The target is a transcriptional regulator of fatty acid biosynthesis from Bacillota. Its binding site comprises a long helix, the loops at either end and an exposed strand edge.

Target sequence: MDRLELGIPELRERIKQMAEEARNKLQAIASTDVIGELIDLEVGKSGISIMTVTADMVLEKTQVARAHYIFAQANSLALAVVDAPAAVTGVANIKYKVPVRVGEKLVAKAEVVRKRGNKYFIWVKTRNDVEEVFRAKFIMVSLEHEGR

We start from this 72-residue minibinder: ERLVEEITLLEVVPNGKGRYYAGFVTFTIYRDEDDPDKFRIDTRIIVRNVTKEEADRLREEFKGRDYVPVLQ

The two are predicted to dock like this:
Amino acid sequence: MDRLELGIPELRERIKQMAEEARNKLQAIASTDVIGELIDLEVGKSGISIMTVTADMVLEKTQVARAHYIFAQANSLALAVVDAPAAVTGVANIKYKVPVRVGEKLVAKAEVVRKRGNKYFIWVKTRNDVEEVFRAKFIMVSLEHEGR
Amino acid sequence: ERLVEEITLLEVVPNGKGRYYAGFVTFTIYRDEDDPDKFRIDTRIIVRNVTKEEADRLREEFKGRDYVPVLQ
């Protein structure tokens, strides 16, 4: 059983290393400042955030939410989903479907639909209590070790 | 591959907004069918946004938990 003994200390050390990497990812999510409230996340797979539209988020004349808040909710959620401590947005293809007004609760759901090398293809769909108000298709690029 | 063991550990960090991110880090360990010294480890990380009270309860629930493989 010498192979099993030789493997067990290395497995324990590897799991300790991977647990530390997971802690680093959680700290990165906290530092990224997810816009709204992150509700649920499976790193590398999917995530959900909720943002309530406040008066400071709307255009004064129209009372419509400024587009960059809706984008920021989606984009910050996509960043949180990437299985890496750091990532950047490479491509964003977006559509604002319905005007959003103060008091609306927006639920954004992100899904990794494809991974290719250091690229994550992430679809985000944002709904109010009635309908989809926004969608994004992101290509997020993880920042790999030194050799990025 | 053959499933050998699965364990979930807890990582908790403050989220900067008065709440906490609780990370449930699950390791699933497989042994190679042909080489008993060869293992593959999958990691799954589930993150929940929790209150301080929930975080304290989870820390107590997971207190002392460490990976102790039950390999043969």
């Amino acid at each position: 059983m010498d192979r099993l003994e030789l493997g067990i200390p290395e497995l324990r050390e590897r799991i300790k290393q991977m647990a530390e990497e997971a802690r680093n990812k959680l700290q990165a999510i906290a530092s990224t400042d997810v816009i709204g409230e992150l509700i649920d996340l499976e790193v590398g797979k999917s995530g959900i955030s909720i943002m309530t539209v406040t008066a400071d988020m709307v255009l004064e004349k129209t009372q419509v939410a400024r587009a960059h808040y809706i984008f920021a909710q989606a984009n910050s959620l996509a960043l949180a989903v990437v299985d890496a401590p750091a990532a950047v947005t490479g491509v964003a293809n977006i559509k604002y479907k319905v005007p959003v007004r103060v008091g609306e609760k927006l639920v954004a759901k992100a899904e990794v639909v494809r991974k290719r090398g250091n690229k994550y293809f992430i679809w985000v769909k944002t709904r109010n209590d009635v309908e989809e108000v926004f969608r994004a298709k992101f290509i997020m690029v993880s920042l790999e070790h030194e050799g990025r | 591959e053959r499933l050998v063991e699965e364990i979930t550990l807890l990582e908790v960090v403050p989220n900067g907004k008065g709440r906490y991110y609780a990370g449930f880090v699950t390791f699933t360990i497989y042994r190679d069918e042909d080489d008993p010294d060869k293992f593959r480890i999958d990691t799954r990380i589930i993150v929940r946004n929790v209150t301080k009270e929930e975080a304290d309860r989870l820390r107590e629930e997971f207190k002392g938990r460490d990976y102790v493989p039950v390999l043969q």

Every structure and binding outcome here is a computational estimate, and none has been measured. Each candidate makes substitutions in the parent sequence, meaning the best binder so far.

## Candidate 1

Can we order R19->Y, G23->D and V68->L without worrying about losing binding? No, predicted binding drops sharply. Positions 19 and 68 give up only faint contacts, while D23 presses against target L26, which glycine only grazed. A charge beside leucine is plausibly costly, but the binder also shifts, and the substitutions cannot be judged separately.

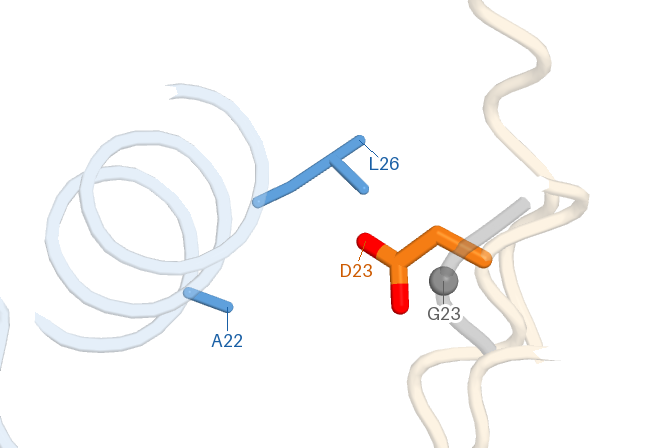
G23->D beside target A22 and L26, with the old side chain gray, the new one orange and target residues blue. Only one of the repeated predictions is pictured each time, with dashes for its possible hydrogen bonds; the text counts only contacts that most of the models share.

## Candidate 2

Do V12->F, F27->K and F39->M damage binding? They do; modelled binding suffers badly. F27, on the binder's second strand, covers target I15, M18 and A19, whereas lysine keeps only M18. M39 loses target L11, F12 stays peripheral, and the binder moves. Stripping two rings from a hydrophobic helix face is the likely problem.

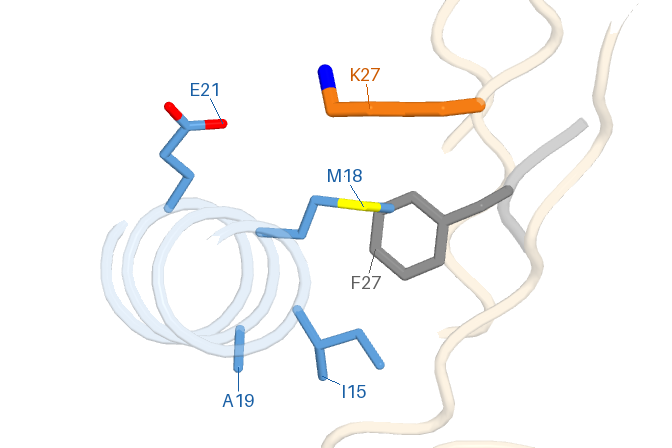
F27->K near target I15, M18, A19 and E21.

## Candidate 3

Were the binder to carry F39->Y, I41->P and I45->M, how would it fare? Likely better, and this becomes the parent sequence. All three lie on the third strand. Y39 keeps target L11, adds I8 and forms a backbone hydrogen bond with L6. P41 also reaches target L6, and the longer M45 adds target K25 and L26. The broader coverage may explain their joint gain.

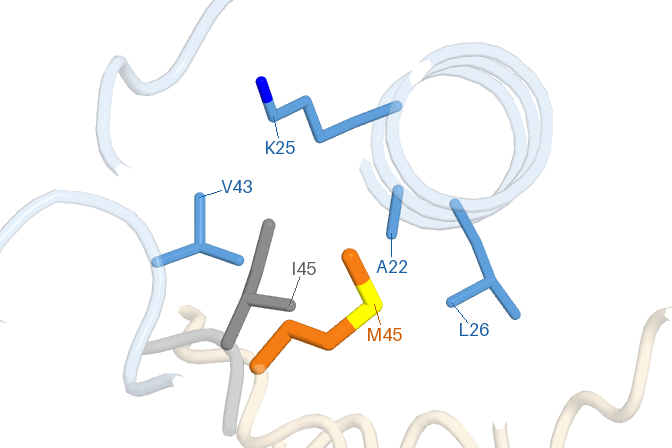
I45->M among target A22, K25, L26 and V43.

## Candidate 4

Does the variant with R19->H, N49->L and Y67->W outperform the parent sequence? No, it is predicted to underperform. H19 hydrogen-bonds to target E37, and L49 exchanges a hydrogen bond to target L38 for backbone pairing with I39. W67 leaves target I15 and K16 for A19. Losses there and elsewhere may outweigh the new bonds.

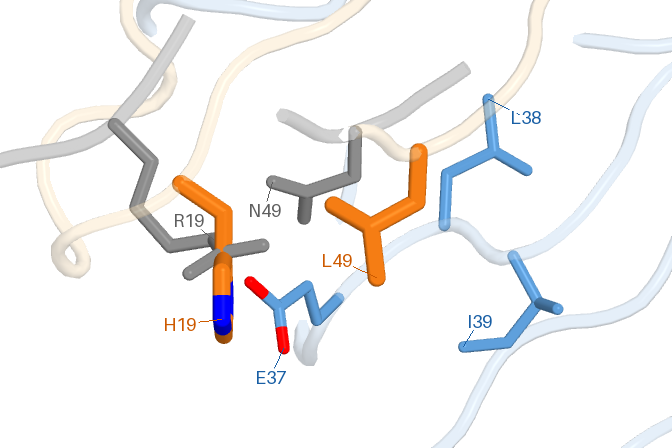
N49->L and R19->H beside target E37, L38 and I39.

## Candidate 5

Any binding penalty from E11->F, V13->L and D42->P? Yes, a large predicted one. On the first strand, F11 gains target A19 but forfeits the salt bridge to R23, while L13 adds target Q27. P42 makes no lasting contact, and the binder shifts. Proline lacks a backbone NH and may disturb the third strand here.

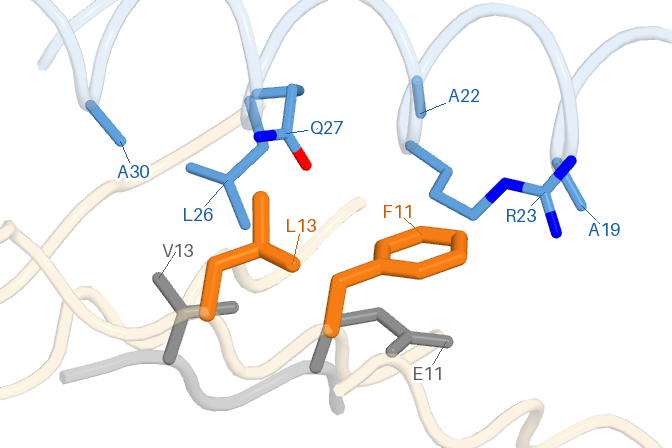
E11->F and V13->L along target A19, R23, L26 and Q27.

## Candidate 6

Is it safe to order K17->I, Y39->Q and M45->Y? No, binding is expected to fall steeply. I17 cannot make lysine's hydrogen bonds to the backbone of target V34 and G36. Q39 lets go of target L6, I8 and L11, and Y45 loses target K25 and L26. The binder repositions, perhaps because both ends of the interface loosen.

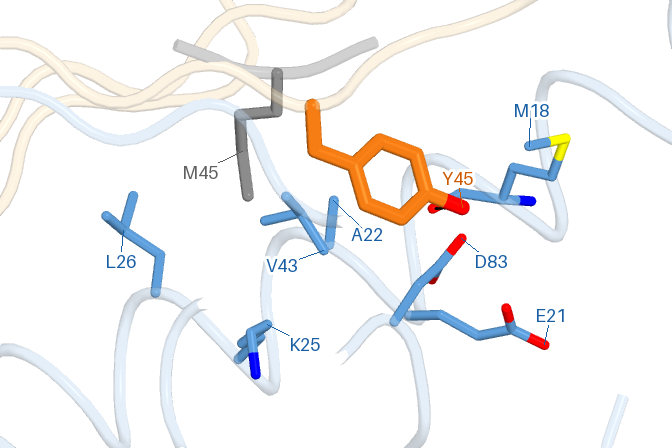
M45->Y near target A22, K25, L26 and V43.

## Candidate 7

Do E11->Q, Y21->H and F27->N harm binding? They do, severely, in the prediction. Q11 loses the salt bridge to target R23. H21 keeps target I29 but drops A30 and L38, and N27 disengages from the helix. Smaller polar groups seem poor replacements for rings on these nonpolar patches.

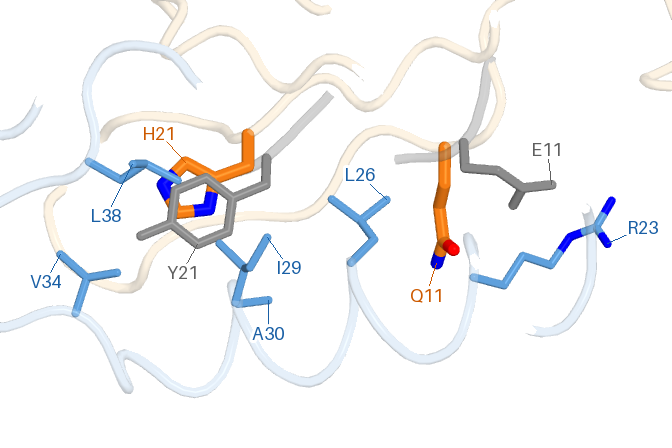
Y21->H and E11->Q with target R23, L26, I29, A30 and L38.

## Candidate 8

How would a binder with D32->S, P41->V and V47->I fare? Likely on par with the parent sequence, which we keep. S32 replaces a like-charge encounter with target E5 by a hydrogen bond, and I47 adds target L38. V41 trades target L6 and R14 for I15. These effects may be small, or may cancel.

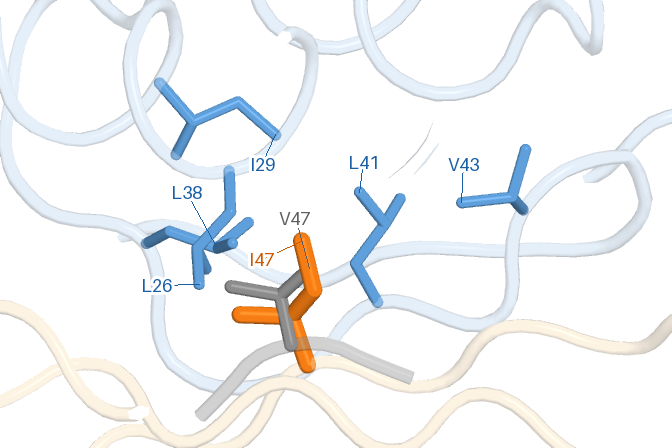
V47->I near target L26, L38 and L41.

## Candidate 9

Do Y21->M, D42->M and I46->Y beat the parent sequence? No, computed binding is far weaker. M42 still only brushes target M18, and Y46 rests on target E42 as isoleucine did. M21 keeps target I29 and A30 but loses L38. Tyrosine's span from helix to strand may matter, though the contacts hardly explain so large a drop.

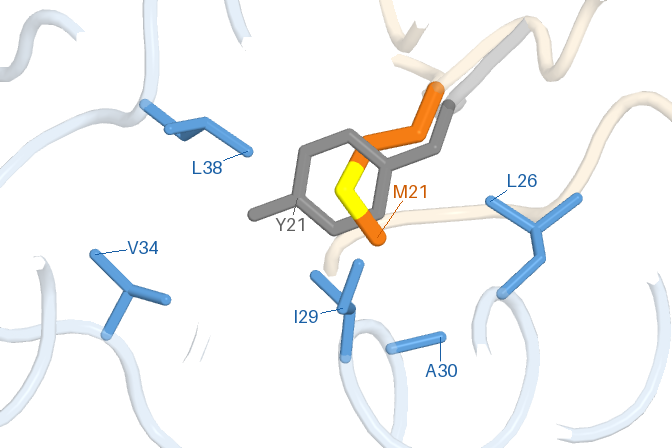
Y21->M beside target I29, A30 and L38.

## Candidate 10

Is there a cost to P14->E, Y21->N and K38->G? Yes, predicted binding weakens. E14 remains marginal, but the short N21 only skims target I29, A30 and L38. G38 loses target E5, and the neighbouring binder Y39 loses its backbone bond to target L6, possibly because glycine loosens the loop.

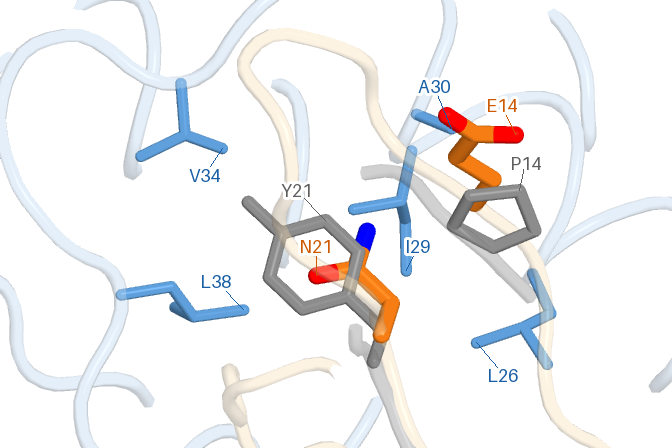
Y21->N and P14->E near target L26, I29, A30 and L38.

## Candidate 11

Can we order D32->S, R44->K and P69->E without sacrificing binding? Yes, binding is predicted to improve, and this becomes the parent sequence. Loop residue S32 again swaps repulsion from target E5 for a hydrogen bond. K44 scarcely meets target E42, E69 has no stable partner, and binder V70 gains target I15. Charge relief is an appealing explanation, but candidate 8 also had S32 without a net gain.

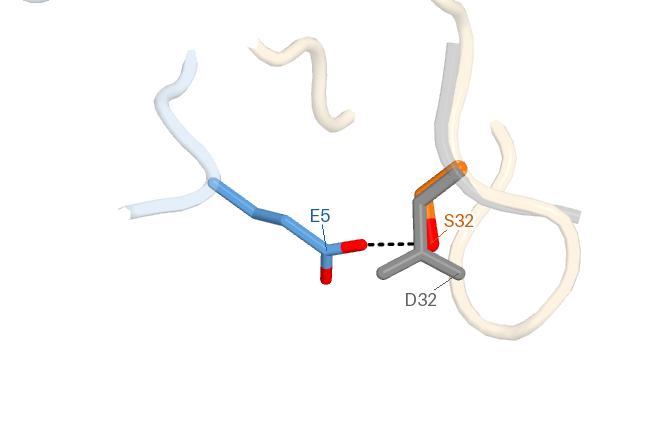
D32->S beside target E5.

## Candidate 12

Do E11->Y, G23->A and T43->P damage binding? They don't; modelled binding is stable, and the parent sequence stays. Y11 lies against target R23 without a salt bridge, A23 meets target L26, and P43 retains target M18. The binder shifts and forms new hydrogen bonds to target E37 and L38, which may offset the lost charge pairs.

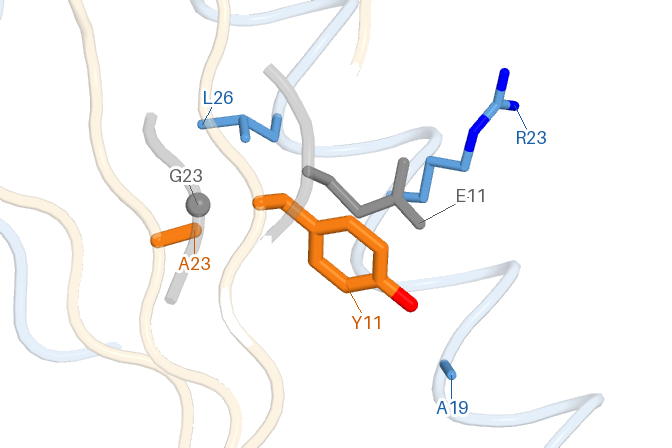
E11->Y and G23->A along target A19, R23 and L26.

## Candidate 13

Were we to introduce F27->N, I46->L and V47->I, how would the binder do? Likely much worse. L46 and I47 preserve their positions' contacts, whereas N27 holds target I15 and loses M18 and A19. Since I47 was tolerated in candidate 8, suspicion falls mainly on the missing ring.

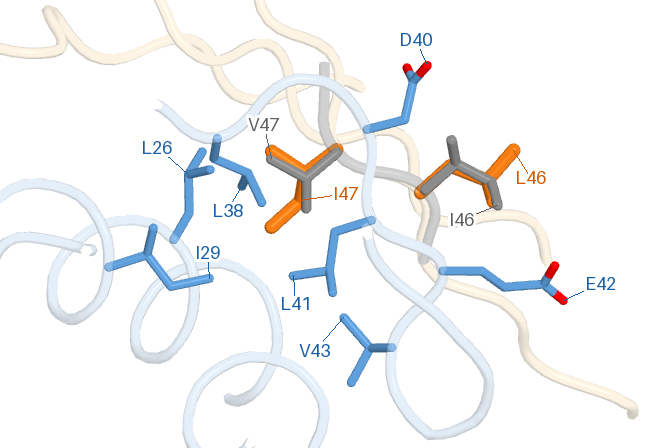
V47->I and I46->L beside target L26, L41 and E42.

## Candidate 14

Does the variant with V13->F, P41->V and M45->V outperform the parent sequence? No, its predicted binding falls far short. F13 adds target Q27 and A30, but V41 exchanges target L6 and M18 for I15. V45 keeps its backbone bond to target V43 while losing A22 and K25, suggesting that methionine's reach is useful.

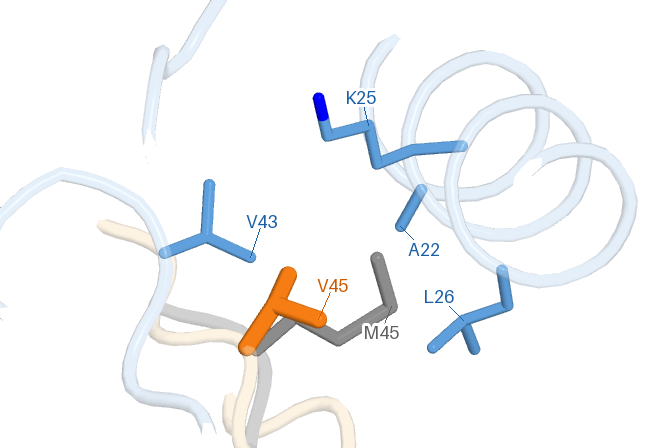
M45->V among target A22, K25, L26 and V43.

## Candidate 15

Any penalty from R19->L, Y39->F and V47->S? Yes, a heavy one is predicted. F39 retains tyrosine's contacts, including the bond to target L6, which uses only backbone atoms. L19 loses a salt bridge to target E37, and S47 keeps its backbone pairing but no longer nestles against target L26 and L41. Those two losses are the likelier causes.

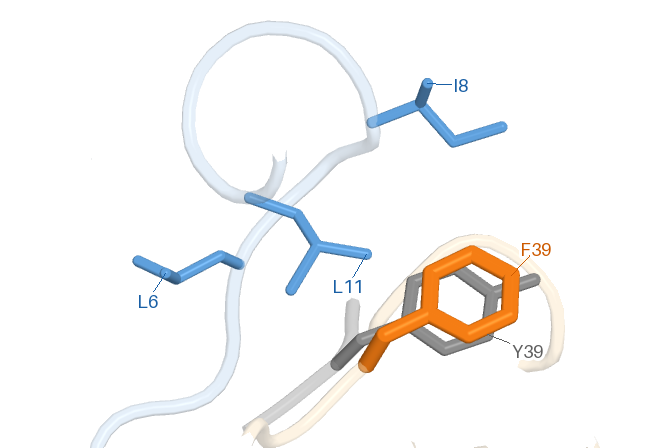
Y39->F near target L6, I8 and L11.

## Candidate 16

Could we order V25->L, F27->H and R40->K with no fear for binding? No, we expect it to drop. L25 adds target M18 and A19, and K40 leaves the like-charged target R3 for D2 and E5. However, H27 retains only target I15, so a smaller, polar ring seems insufficient there.

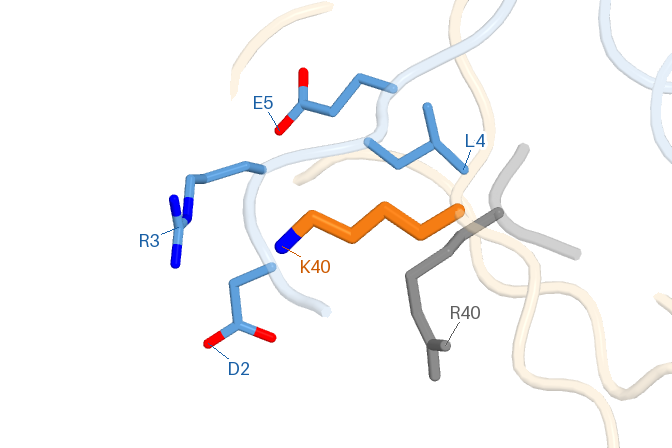
R40->K beside target D2, R3, L4 and E5.

## Candidate 17

Do I29->M, K38->R and R48->N hurt binding? They do; computed binding suffers greatly. M29 loses isoleucine's close fit against target L11 and I15, and R38 comes away from target E5 and L6 despite keeping its charge. A new hydrogen bond from N48 to target D40 apparently cannot compensate.

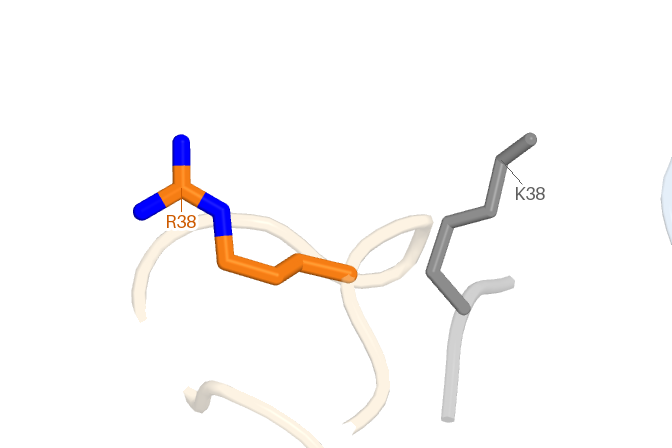
K38->R, with the old binder laid onto the new pose.

## Candidate 18

How would the binder fare with E11->K, N15->I and P41->V? Likely worse than the parent sequence. K11 abandons target R23 for L26, as charge reversal might suggest. I15 gains target A30, but V41 loses target L6 and L11, keeping only M18. Either loss could contribute, although V41 was tolerated in candidate 8.

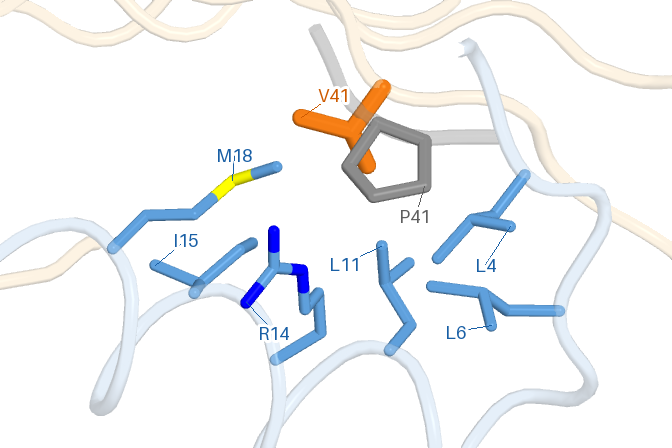
P41->V near target L6, L11 and M18.

## What the target wants

The best design overall is candidate 11, which carries F39->Y, I41->P and I45->M together with D32->S, R44->K and P69->E.

Final sequence: ERLVEEITLLEVVPNGKGRYYAGFVTFTIYRSEDDPDKYRPDTKMIVRNVTKEEADRLREEFKGRDYVEVLQ

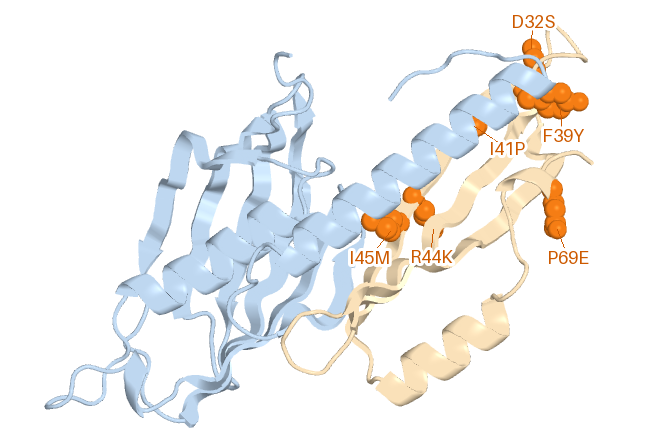
The final complex, with the target pale blue, the binder pale orange and side chains that differ from the start as orange spheres.

The predictions favor a hydrophobic sheet covering the target helix, although grouped substitutions make each position's role an inference. On the second strand, they favor F27 over target I15, M18 and A19, I29 against target L11 and I15, and Y21 spanning target I29, A30 and L38. Every candidate replacing either ring fares worse.

On the third strand, they favor an aromatic residue at 39, proline at 41, a long, flexible methionine at 45 and a branched hydrophobe at 47. Positions 39, 45 and 47 also pair their backbones with target L6, V43 and L41, respectively. Around the rim, binder K17 and R19 complement target D33 and E37, and neutral S32 suits target E5. Binder E11 pairs with target R23, though that bridge appears replaceable in one setting.

The predictions argue against polar residues at binder positions 21, 27 and 47, losing the ring at 39, shortening 45, and placing a charge against target L26.